Interviewer: What chemical problem does this site on arsenate reductase pose?

Designer: It is a mostly helical surface where leucine, methionine and alanine lie among acidic side chains. A binder has to cover the nonpolar parts while leaving the carboxylates access to water or hydrogen-bond partners. All structures and binding outcomes here are computed predictions, not measurements.

Interviewer: The target sequence is: MLKVYAYQGCSTCKNALKWLKAQGIAHQEIAIRETPPTVPELRSMLAAKGDDLRPLFNTSGQDYRALGMKDKLPAMSTDEALAMLAENGNLVKRPFALDETAGVHLVGFKEKEWAAALKR

The starting binder, a nanobody, is: QVQLVESGGGMVQPGGSLRLSCAASGFTVSDYFMSWVRRAPGKGPEWVSSILKTRGFQLYADSVKGRFTISRDNAKNTLYLQMNSLKPEDTALYYCAKNGGGDLEGYTDWGQGTQVTVSS

Backbone model:
């Protein structure tokens, strides 16, 4: 079953959830700010994104800016970066959606990308 | 109910030291991403330091790196900020924050702050 880590105050998340409902796609919604993705889930997403950490981060977010992550991230180890994401859901790019059994790894909502991953 | 109570502020001369404490209740400090944030007169909030749950990784703003040390005492459920080589520009109201996916800042729970004044 697709897990969708999302924040209700985020318009992109609302659009993704509305789209999933309209398509009849079963999913579990998880409040990303209360329950961030786990380190294993983040590692799985990282691998799916070519071991590039930046797509996993909410780079437009206030926490990203306040912590100076643009300058710190290039020098940060993978372990440190994933620990930060697992410990501060505001840093995680959302919606963060995965289904390990189906091999689905999605971050951010792009309807074309989501349709390709979830409708086939 | 989450509560954070900062203490240990005061007046010191330039070059002096202070140790700030943040007594936490309603949650276990070592289970969360914890931060110190300061607000200087007429300024907005400025992130100072954070300590991660995982491995106790420590992060510092460039302006305080080498002078300030964040730590925690799990037995006392208390977060600390050791401030050495204090400068007049460190004068601010210092807050600790529990960061667990809060509002727009990621600092969901704040204390009342403790005043640090560095002047001759």
């Amino acid at each position: 079953m697709l897990k969708v880590y999302a924040y209700q105050g985020c318009s992109t998340c609302k659009n993704a959830l509305k789209w999933l409902k309209a398509q009849g796609i079963a999913h579990q919604e998880i409040a990303i700010r209360e329950t961030p993705p786990t380190v294993p889930e983040l590692r799985s997403m990282l691998a799916a994104k070519g071991d590039d950490l930046r797509p996993l981060f909410n780079t437009s977010g206030q926490d990203y800016r306040a912590l100076g992550m643009k300058d710190k991230l290039p020098a940060m180890s993978t372990d440190e970066a994933l620990a930060m994401l697992a410990e501060n859901g505001n840093l995680v790019k959302r919606p963060f959606a995965l289904d390990e059994t189906a091999g689905v790894h999605l971050v951010g909502f792009k309807e074309k990308e989501w349709a390709a991953a979830l409708k086939r | 109910q989450v509560q954070l109570v900062e203490s240990g502020g005061g007046m010191v001369q330039p070059g002096g030291s202070l140790r700030l404490s943040c007594a936490a209740s309603g949650f276990t400090v070592s289970d969360y991403f914890m931060s110190w944030v300061r607000r200087a007169p007429g300024k907005g909030p400025e992130w100072v330091s954070s300590i991660l749950k995982t491995r106790g990784f420590q992060l510092y703003a460039d302006s305080v790196k080498g002078r300030f040390t964040i730590s925690r005492d799990n037995a006392k459920n208390t977060l600390y900020l050791q401030m050495n080589s204090l400068k007049p520009e460190d004068t601010a109201l210092y807050y600790c924050a529990k960061n667990g996916g809060g509002d727009l800042e990621g600092y969901t729970d704040w204390g009342q702050g403790t005043q640090v004044t560095v002047s001759s």

How do they meet?

Designer: With each chain numbered sequentially, not by an antibody scheme, binder Phe33, Trp47, Leu52 and Leu59 cover a patch formed by target Leu67, Ala83 and Met84. In the binder's CDR2 loop, Lys53 and Thr54 hydrogen-bond to target Glu87, and Arg55 forms a salt bridge with target Asp79. CDR3 reaches target Arg33, Gln62, Asp63 and Asn90. This design is our first reference, meaning the best so far, on which each mutant is built.

Interviewer: Should I prioritize Lys53Arg+Leu104Asp when choosing binders to make?

Designer: No, predicted binding falls sharply. In the reference, binder Lys53 lies against target Glu87 and binder Leu104 against target Gln62. The mutant cannot be placed reliably, so its contacts are unknown, and neither mutation can be blamed alone.

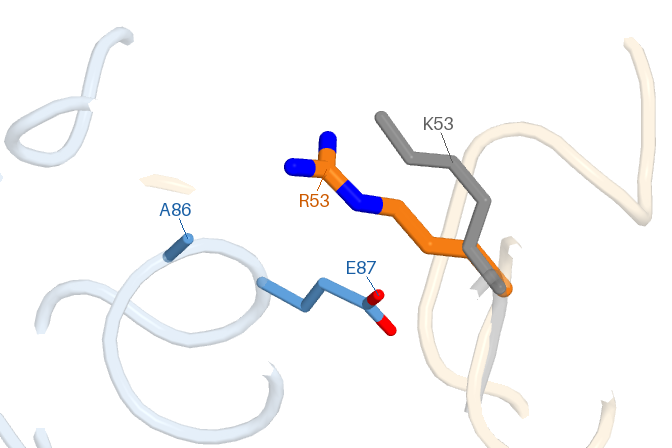
Lys53Arg is overlaid on the reference pose near target Ala86 and Glu87, with the old side chain gray, the new one orange and target residues blue. Throughout, dashed lines are the polar contacts of just the one model drawn; a bond that most other predictions lack is treated as absent in the text.

Interviewer: Is binding gained or reduced with Ser50Glu+Leu52Asp?

Designer: Reduced, in the prediction. Binder Ser50 only grazes target Leu67, but binder Leu52 nestles against target Ala83, Met84 and Glu87. No dependable pose emerges for the mutant. Two new carboxylates probably suit this partly nonpolar, partly acidic surface poorly.

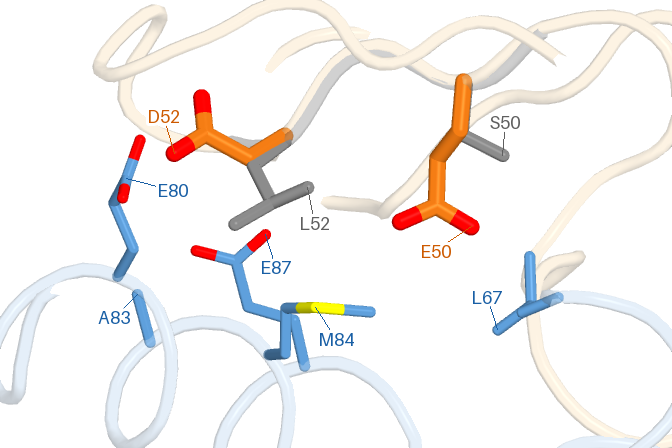
Ser50Glu+Leu52Asp is overlaid on the reference pose near target Leu67, Ala83, Met84 and Glu87.

Interviewer: Which direction does binding move with Leu104Ile?

Designer: Predicted binding stays about flat, so the reference stands. Leucine rests against target Gln62, while isoleucine, branching closer to the backbone, only brushes it. That contact apparently can loosen at little cost.

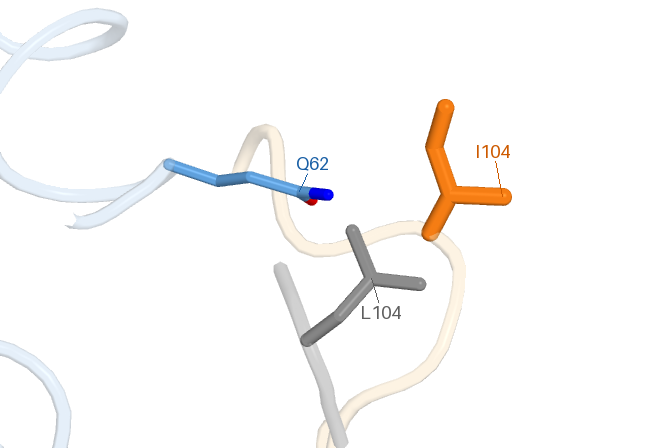
Leu104Ile appears beside target Gln62, with the old binder overlaid on the new pose.

Interviewer: Is Thr54Val+Phe57Met a better binder than the reference?

Designer: No, it is predicted to be poorer. Binder Thr54 touches target Ala83 and hydrogen-bonds to target Glu87 through both backbone and side chain, while binder Phe57 leans on target Glu80. Valine has threonine's shape without its hydroxyl, which could matter, but the mutant's placement is uncertain and this pair cannot separate the causes.

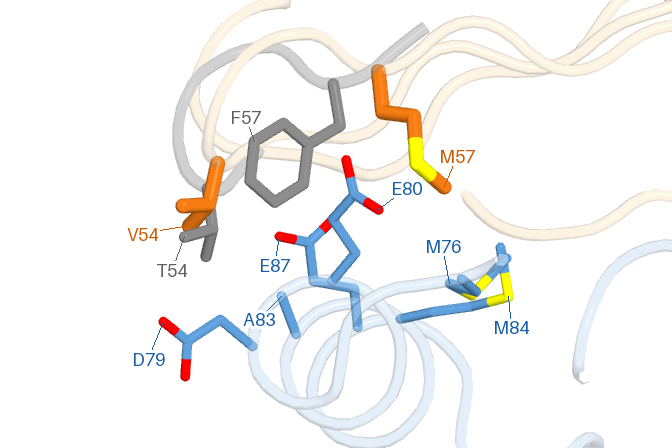
Thr54Val+Phe57Met is shown with target Glu80, Ala83 and Glu87.

Interviewer: Should I prioritize Lys53Asp?

Designer: No, computed binding drops steeply. Lysine hydrogen-bonds through its backbone to target Glu87 and lies alongside it. Aspartate could offer the same backbone bond, but would bring a negative charge next to that glutamate. Repulsion is a reasonable inference, although there is no trustworthy mutant pose to show it.

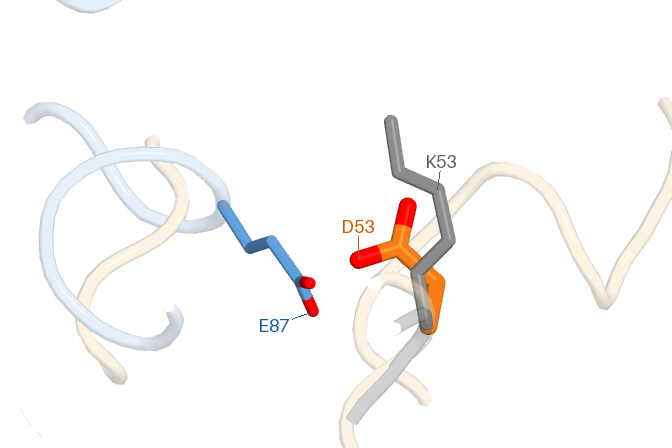
Lys53Asp is overlaid on the reference pose beside target Glu87.

Interviewer: Is binding gained or reduced with Phe57Arg?

Designer: Reduced, by prediction. The phenyl ring rests on target Glu80, so arginine might look like a natural partner, yet it yields no settled pose. Perhaps this position benefits more from covering the glutamate's nonpolar stem than from matching its charge.

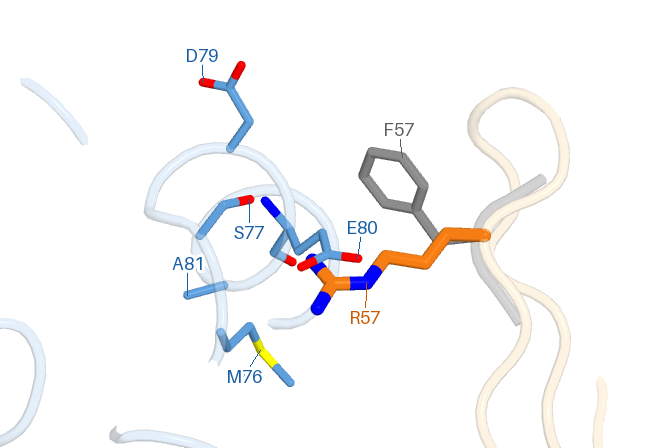
Phe57Arg is overlaid on the reference pose near target Met76, Asp79 and Glu80.

Interviewer: Which way does binding move with Phe57Met alone?

Designer: It is predicted to stay level, and the reference is unchanged. Methionine keeps the contact with target Glu80, while elsewhere binder Asp103 comes close to the similarly charged target Asp63. Since methionine is tolerated, the earlier loss with Thr54Val+Phe57Met points toward Thr54Val and its missing hydroxyl.

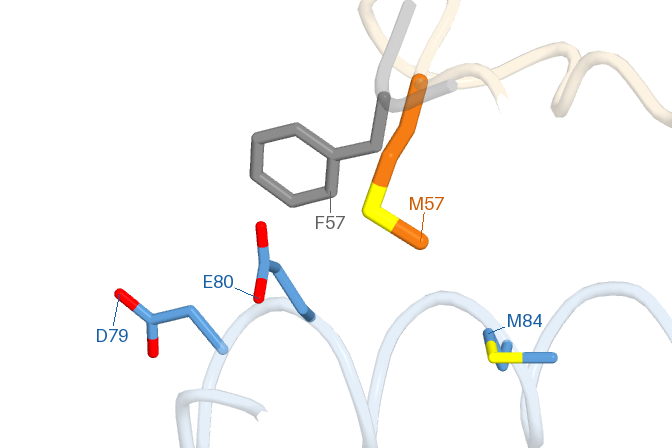
Phe57Met is shown with target Asp79, Glu80 and Met84.

Interviewer: Does Leu52Tyr+Leu104Asn bind better than the reference?

Designer: No, it is expected to bind far more poorly. Binder Leu52 sits against target Ala83, Met84 and Glu87, and binder Leu104 against target Gln62. The mutant finds no convincing placement. Tyrosine may crowd the first site and asparagine makes the second more polar, but their effects are entangled.

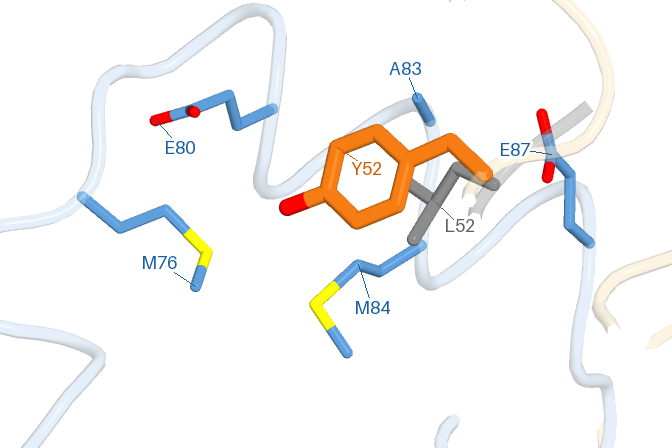
Leu52Tyr is overlaid on the reference pose near target Ala83, Met84 and Glu87.

Interviewer: Does Leu52Val deserve priority?

Designer: No, modelled binding falls. Valine is still hydrophobic but one carbon shorter, and may not reach target Ala83, Met84 and Glu87 as leucine does. Its pose is unresolved, though the outcome suggests that being nonpolar is not enough here.

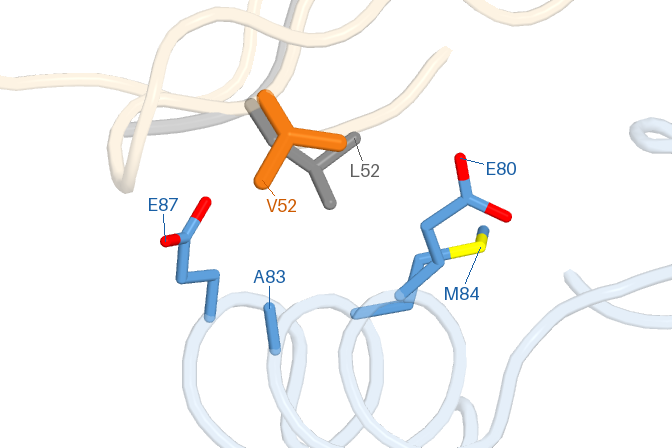
Leu52Val is shown with target Glu80, Ala83, Met84 and Glu87.

Interviewer: Is binding gained or reduced with Asp103Thr+Leu104Ile?

Designer: Gained, in the prediction, and this becomes the reference. Binder residue 103 gives up a salt bridge to target Arg33 and a backbone hydrogen bond to target Asn90. As threonine, it meets target Gln62 and Ala66 and hydrogen-bonds to target Asp63. Binder Ile104 has no lasting contact, and binder Phe33 leaves target Leu67. Leu104Ile alone was neutral, so Asp103Thr probably drives the gain, perhaps by removing a negative charge near target Asp63.

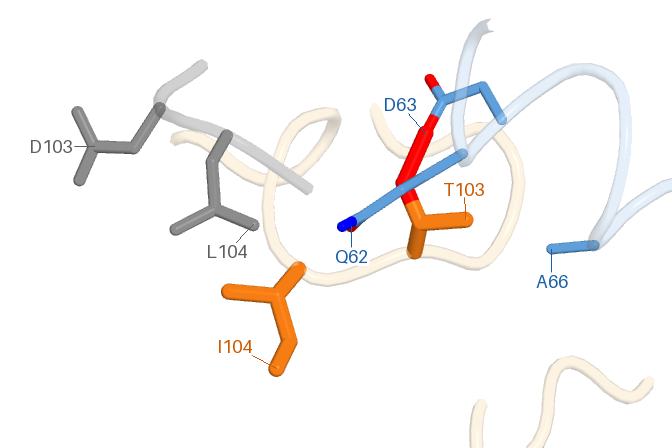
Asp103Thr+Leu104Ile appears with target Gln62, Asp63 and Ala66, with the old binder overlaid on the new pose.

Interviewer: Which direction does binding move with Phe33His+Phe57Ala?

Designer: Far downward, as computed. In this reference, binder Phe33 contacts target Glu87 and Asn88, and binder Phe57 covers target Glu80 and Ala83. Histidine is smaller and more polar, and alanine has no ring at all. Lost nonpolar surface is a plausible cause, but the mutant has no reliable pose and neither change is isolated.

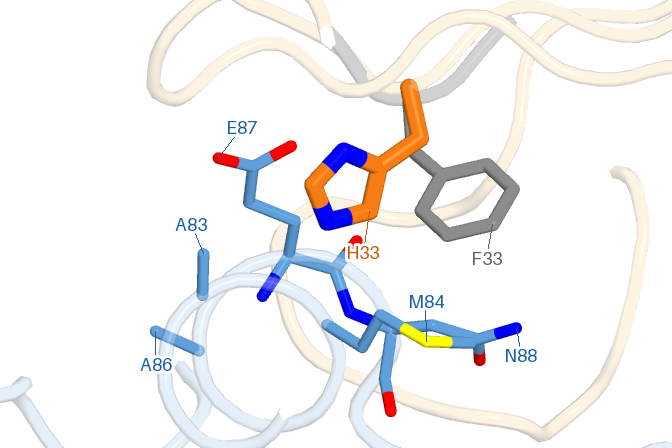
Phe33His is overlaid on the reference pose near target Met84, Glu87 and Asn88.

Interviewer: Is Phe57Tyr+Gly101Asn a better binder than the reference?

Designer: No, they are predicted to be on par, so it is not carried forward. Tyrosine keeps the ring's contacts with target Glu80 and Ala83 and adds target Asp79. Binder Gly101 only skims target Asp63, Leu67 and Asn88, whereas asparagine settles against that aspartate and hydrogen-bonds to it. The added polar contacts may merely repay the cost of displacing water.

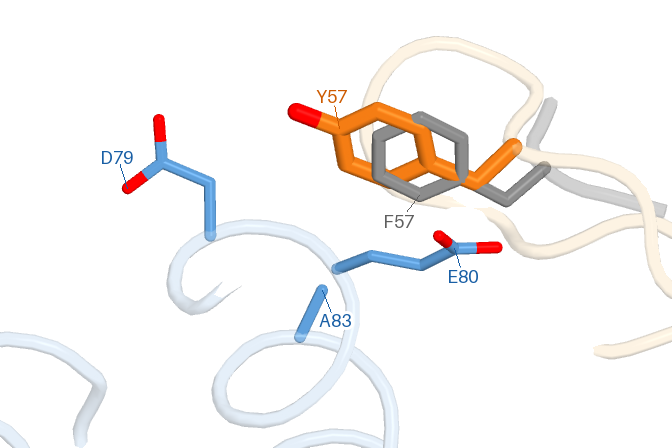
Phe57Tyr is shown with target Asp79, Glu80 and Ala83.

Interviewer: Should I prioritize Gln58Thr+Thr103Phe?

Designer: Yes, predicted binding rises greatly, making this the reference. Binder residue 58 has no persistent target contact before or after. Binder Phe103 has none either, giving up threonine's contacts with target Gln62, Asp63 and Ala66. Nearby, binder Gly101 gains a backbone hydrogen bond to target Asp63, and binder Ile104 meets target Asn90. CDR3 may sit more favorably, but the contacts do not explain so large a gain or say which mutation causes it.

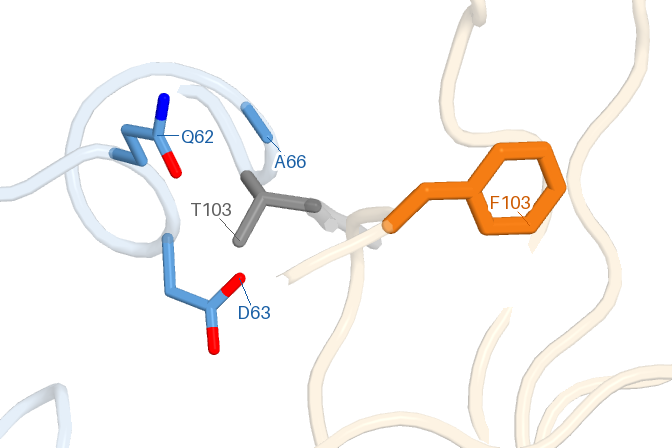
Thr103Phe is shown with target Gln62, Asp63 and Ala66.

Interviewer: Is binding gained or reduced with Tyr107Phe?

Designer: Reduced, according to the prediction. Tyrosine lies against target Arg33 and Asn90, while phenylalanine holds no stable contact and the binder shifts. Binder Phe103 now reaches target Asp63 and Leu67, but the contacts just gained by binder Gly101 and Ile104 disappear. Only a hydroxyl is removed, so it probably helps position the loop.

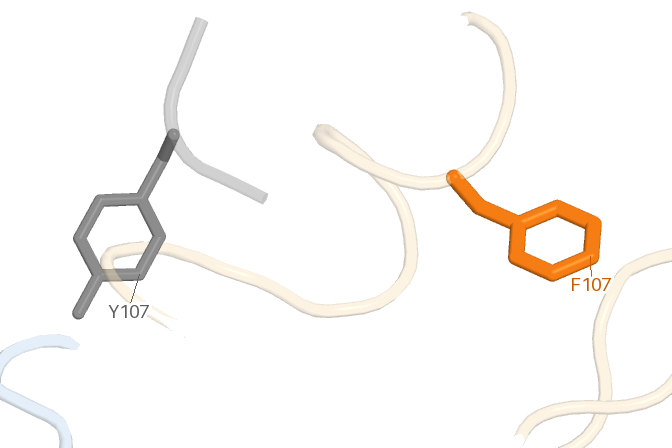
Tyr107Phe appears with the old binder overlaid on the new pose and no target residue near enough to draw.

Interviewer: Which way does binding move with Phe57Leu+Gly100Arg?

Designer: Steeply downward, as modelled. Binder Leu57 keeps target Glu80 but loses target Ala83. Binder residue 100 trades glancing contacts with target Asp63 and Asn88 for equally faint ones with target Arg33 and Glu34. The pose moves: the backbone bonds of binder Gly101 and Gly102 switch from target Asp63 to target Asn90 and Asn88, binder Phe103 bonds to that aspartate instead, and binder Ile104 leaves target Asn90. Replacing a flexible glycine may distort the loop, though either mutation could contribute.

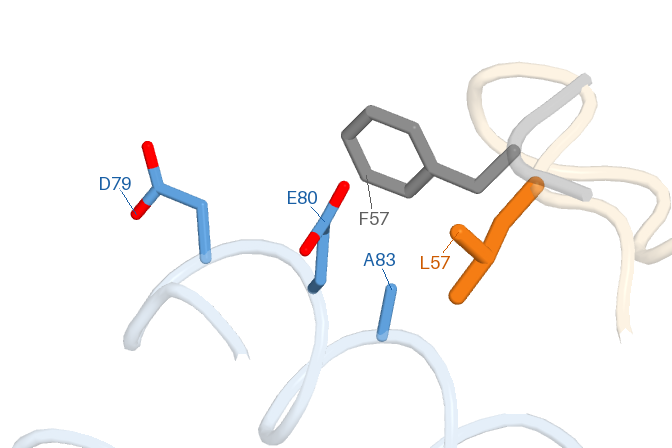
Phe57Leu is shown with target Asp79, Glu80 and Ala83.

Interviewer: Is Phe33Trp a better binder than the reference?

Designer: Yes, it is predicted to be better, and it becomes the reference. Phenylalanine here contacts target Leu67, Met84 and Glu87. Tryptophan keeps those and extends to target Asn88 and Leu91, so its larger ring probably fills the patch more completely. Backbone bonding to target Asp63 passes from binder Gly101 and Gly102 to binder Phe103. The gain comes although binder Ile104 loses target Asn90 and binder Asp62 approaches the like charge of target Asp71.

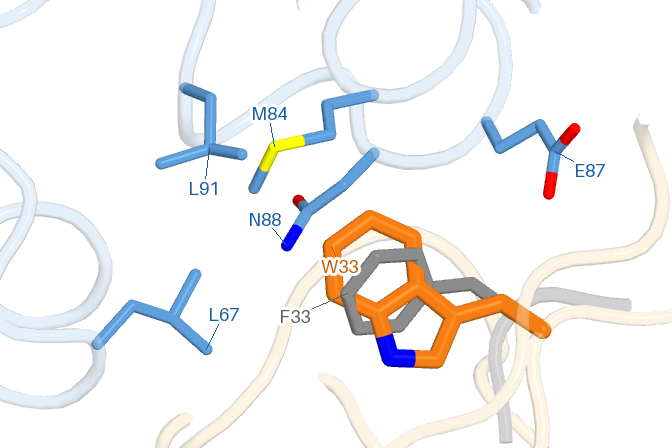
Phe33Trp is shown with target Leu67, Met84, Glu87, Asn88 and Leu91.

Interviewer: Should Leu52Phe be a priority?

Designer: No, computed binding falls a long way. Leucine touches target Ala83, Met84 and Glu87, but phenylalanine retains only the methionine. Binder Leu59 gains target Lys72 and binder Asp62 moves away from target Asp71, evidently without compensating. A flat, bulky ring seems the wrong shape for this spot.

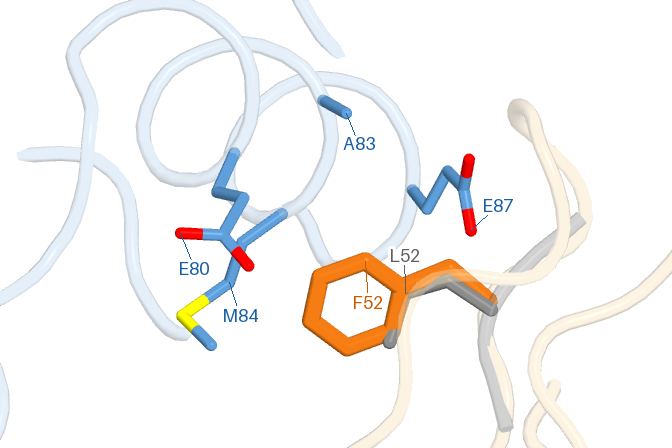
Leu52Phe is shown with target Glu80, Ala83, Met84 and Glu87.

Interviewer: Is binding gained or reduced with Lys53Arg+Phe57Arg?

Designer: Greatly reduced, in the prediction. Binder Lys53 makes its backbone bond to target Glu87, and binder Phe57 spans target Asp79, Glu80 and Ala83. With both arginines, no credible pose remains. Phe57Arg already hurt an earlier reference, so it probably contributes, while the share of Lys53Arg is unknown.

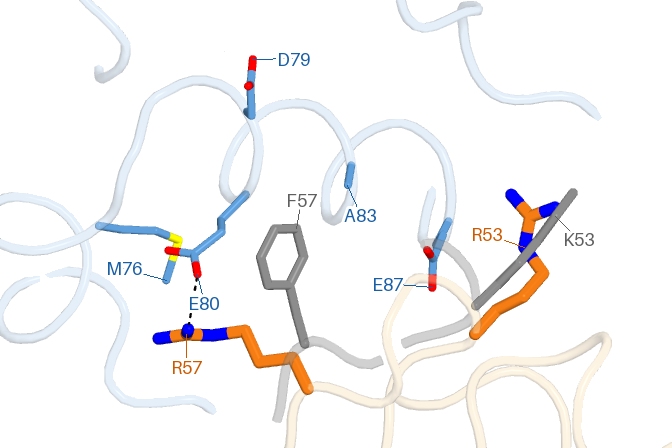
Lys53Arg+Phe57Arg is shown with target Asp79, Glu80, Ala83 and Glu87.

Interviewer: Which direction does binding move with Gly102Ala+Phe103Tyr?

Designer: Predicted binding holds roughly steady, so the reference stays. Binder Gly102 lightly brushes target Asp63, Asn88 and Asn90, whereas alanine sits against target Asp63 and Leu67 and makes a backbone bond to the aspartate. Binder residue 103, now tyrosine, loses its own backbone bond there and its contact with target Ala66, and binder Glu105 no longer rests on target Gln62. The gains and losses appear to cancel.

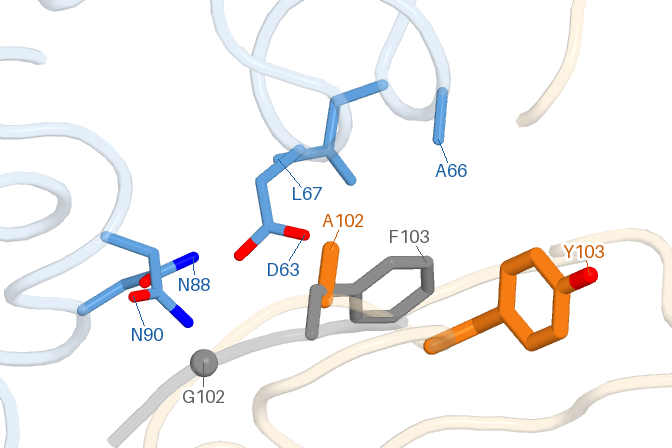
Gly102Ala+Phe103Tyr is shown with target Asp63, Ala66, Leu67, Asn88 and Asn90.

Interviewer: Which design ranks highest overall?

Designer: The one carrying Phe33Trp+Gln58Thr+Asp103Phe+Leu104Ile, which is predicted to bind far better than the start, with a confidently modelled interface. Its sequence is: QVQLVESGGGMVQPGGSLRLSCAASGFTVSDYWMSWVRRAPGKGPEWVSSILKTRGFTLYADSVKGRFTISRDNAKNTLYLQMNSLKPEDTALYYCAKNGGGFIEGYTDWGQGTQVTVSS

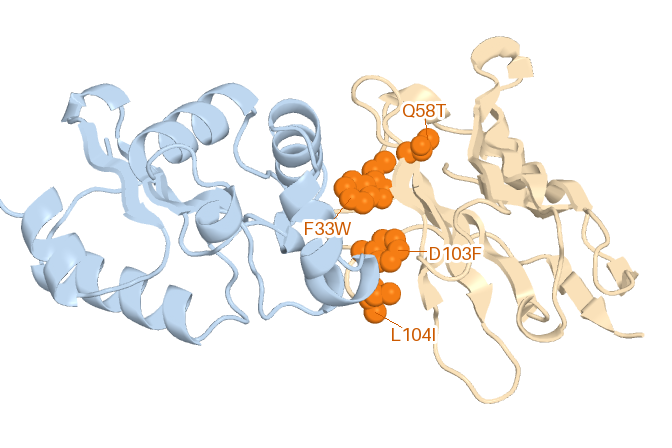
The final complex has the target in pale blue and the binder in pale orange, with side chains that differ from the start as orange spheres.

Interviewer: What does this target want from a binder?

Designer: The predictions favor a closely fitted hydrophobic cover over target Leu67, Ala83, Met84 and Leu91. On the binder, that means tryptophan at 33 and leucine at 52, supported by Trp47 and Leu59. Binder position 57 suits phenylalanine, with methionine and apparently tyrosine tolerated.

Around that core, they favor binder Lys53 and the Thr54 hydroxyl at target Glu87. The best design also has salt bridges from binder Arg55 to target Asp79 and from binder Asp62 to target Lys72, though no mutant replaces either residue. In CDR3, they favor an uncharged residue at 103, tyrosine at 107, and a loop that offers backbone hydrogen bonds to target Asp63, with binder Glu105 bonding to target Gln62.

They argue against shrinking or enlarging binder Leu52, placing an acid at 53, or removing the hydroxyl at 107 and probably at 54. They also disfavor arginine at 57, even though the target surface it faces is acidic.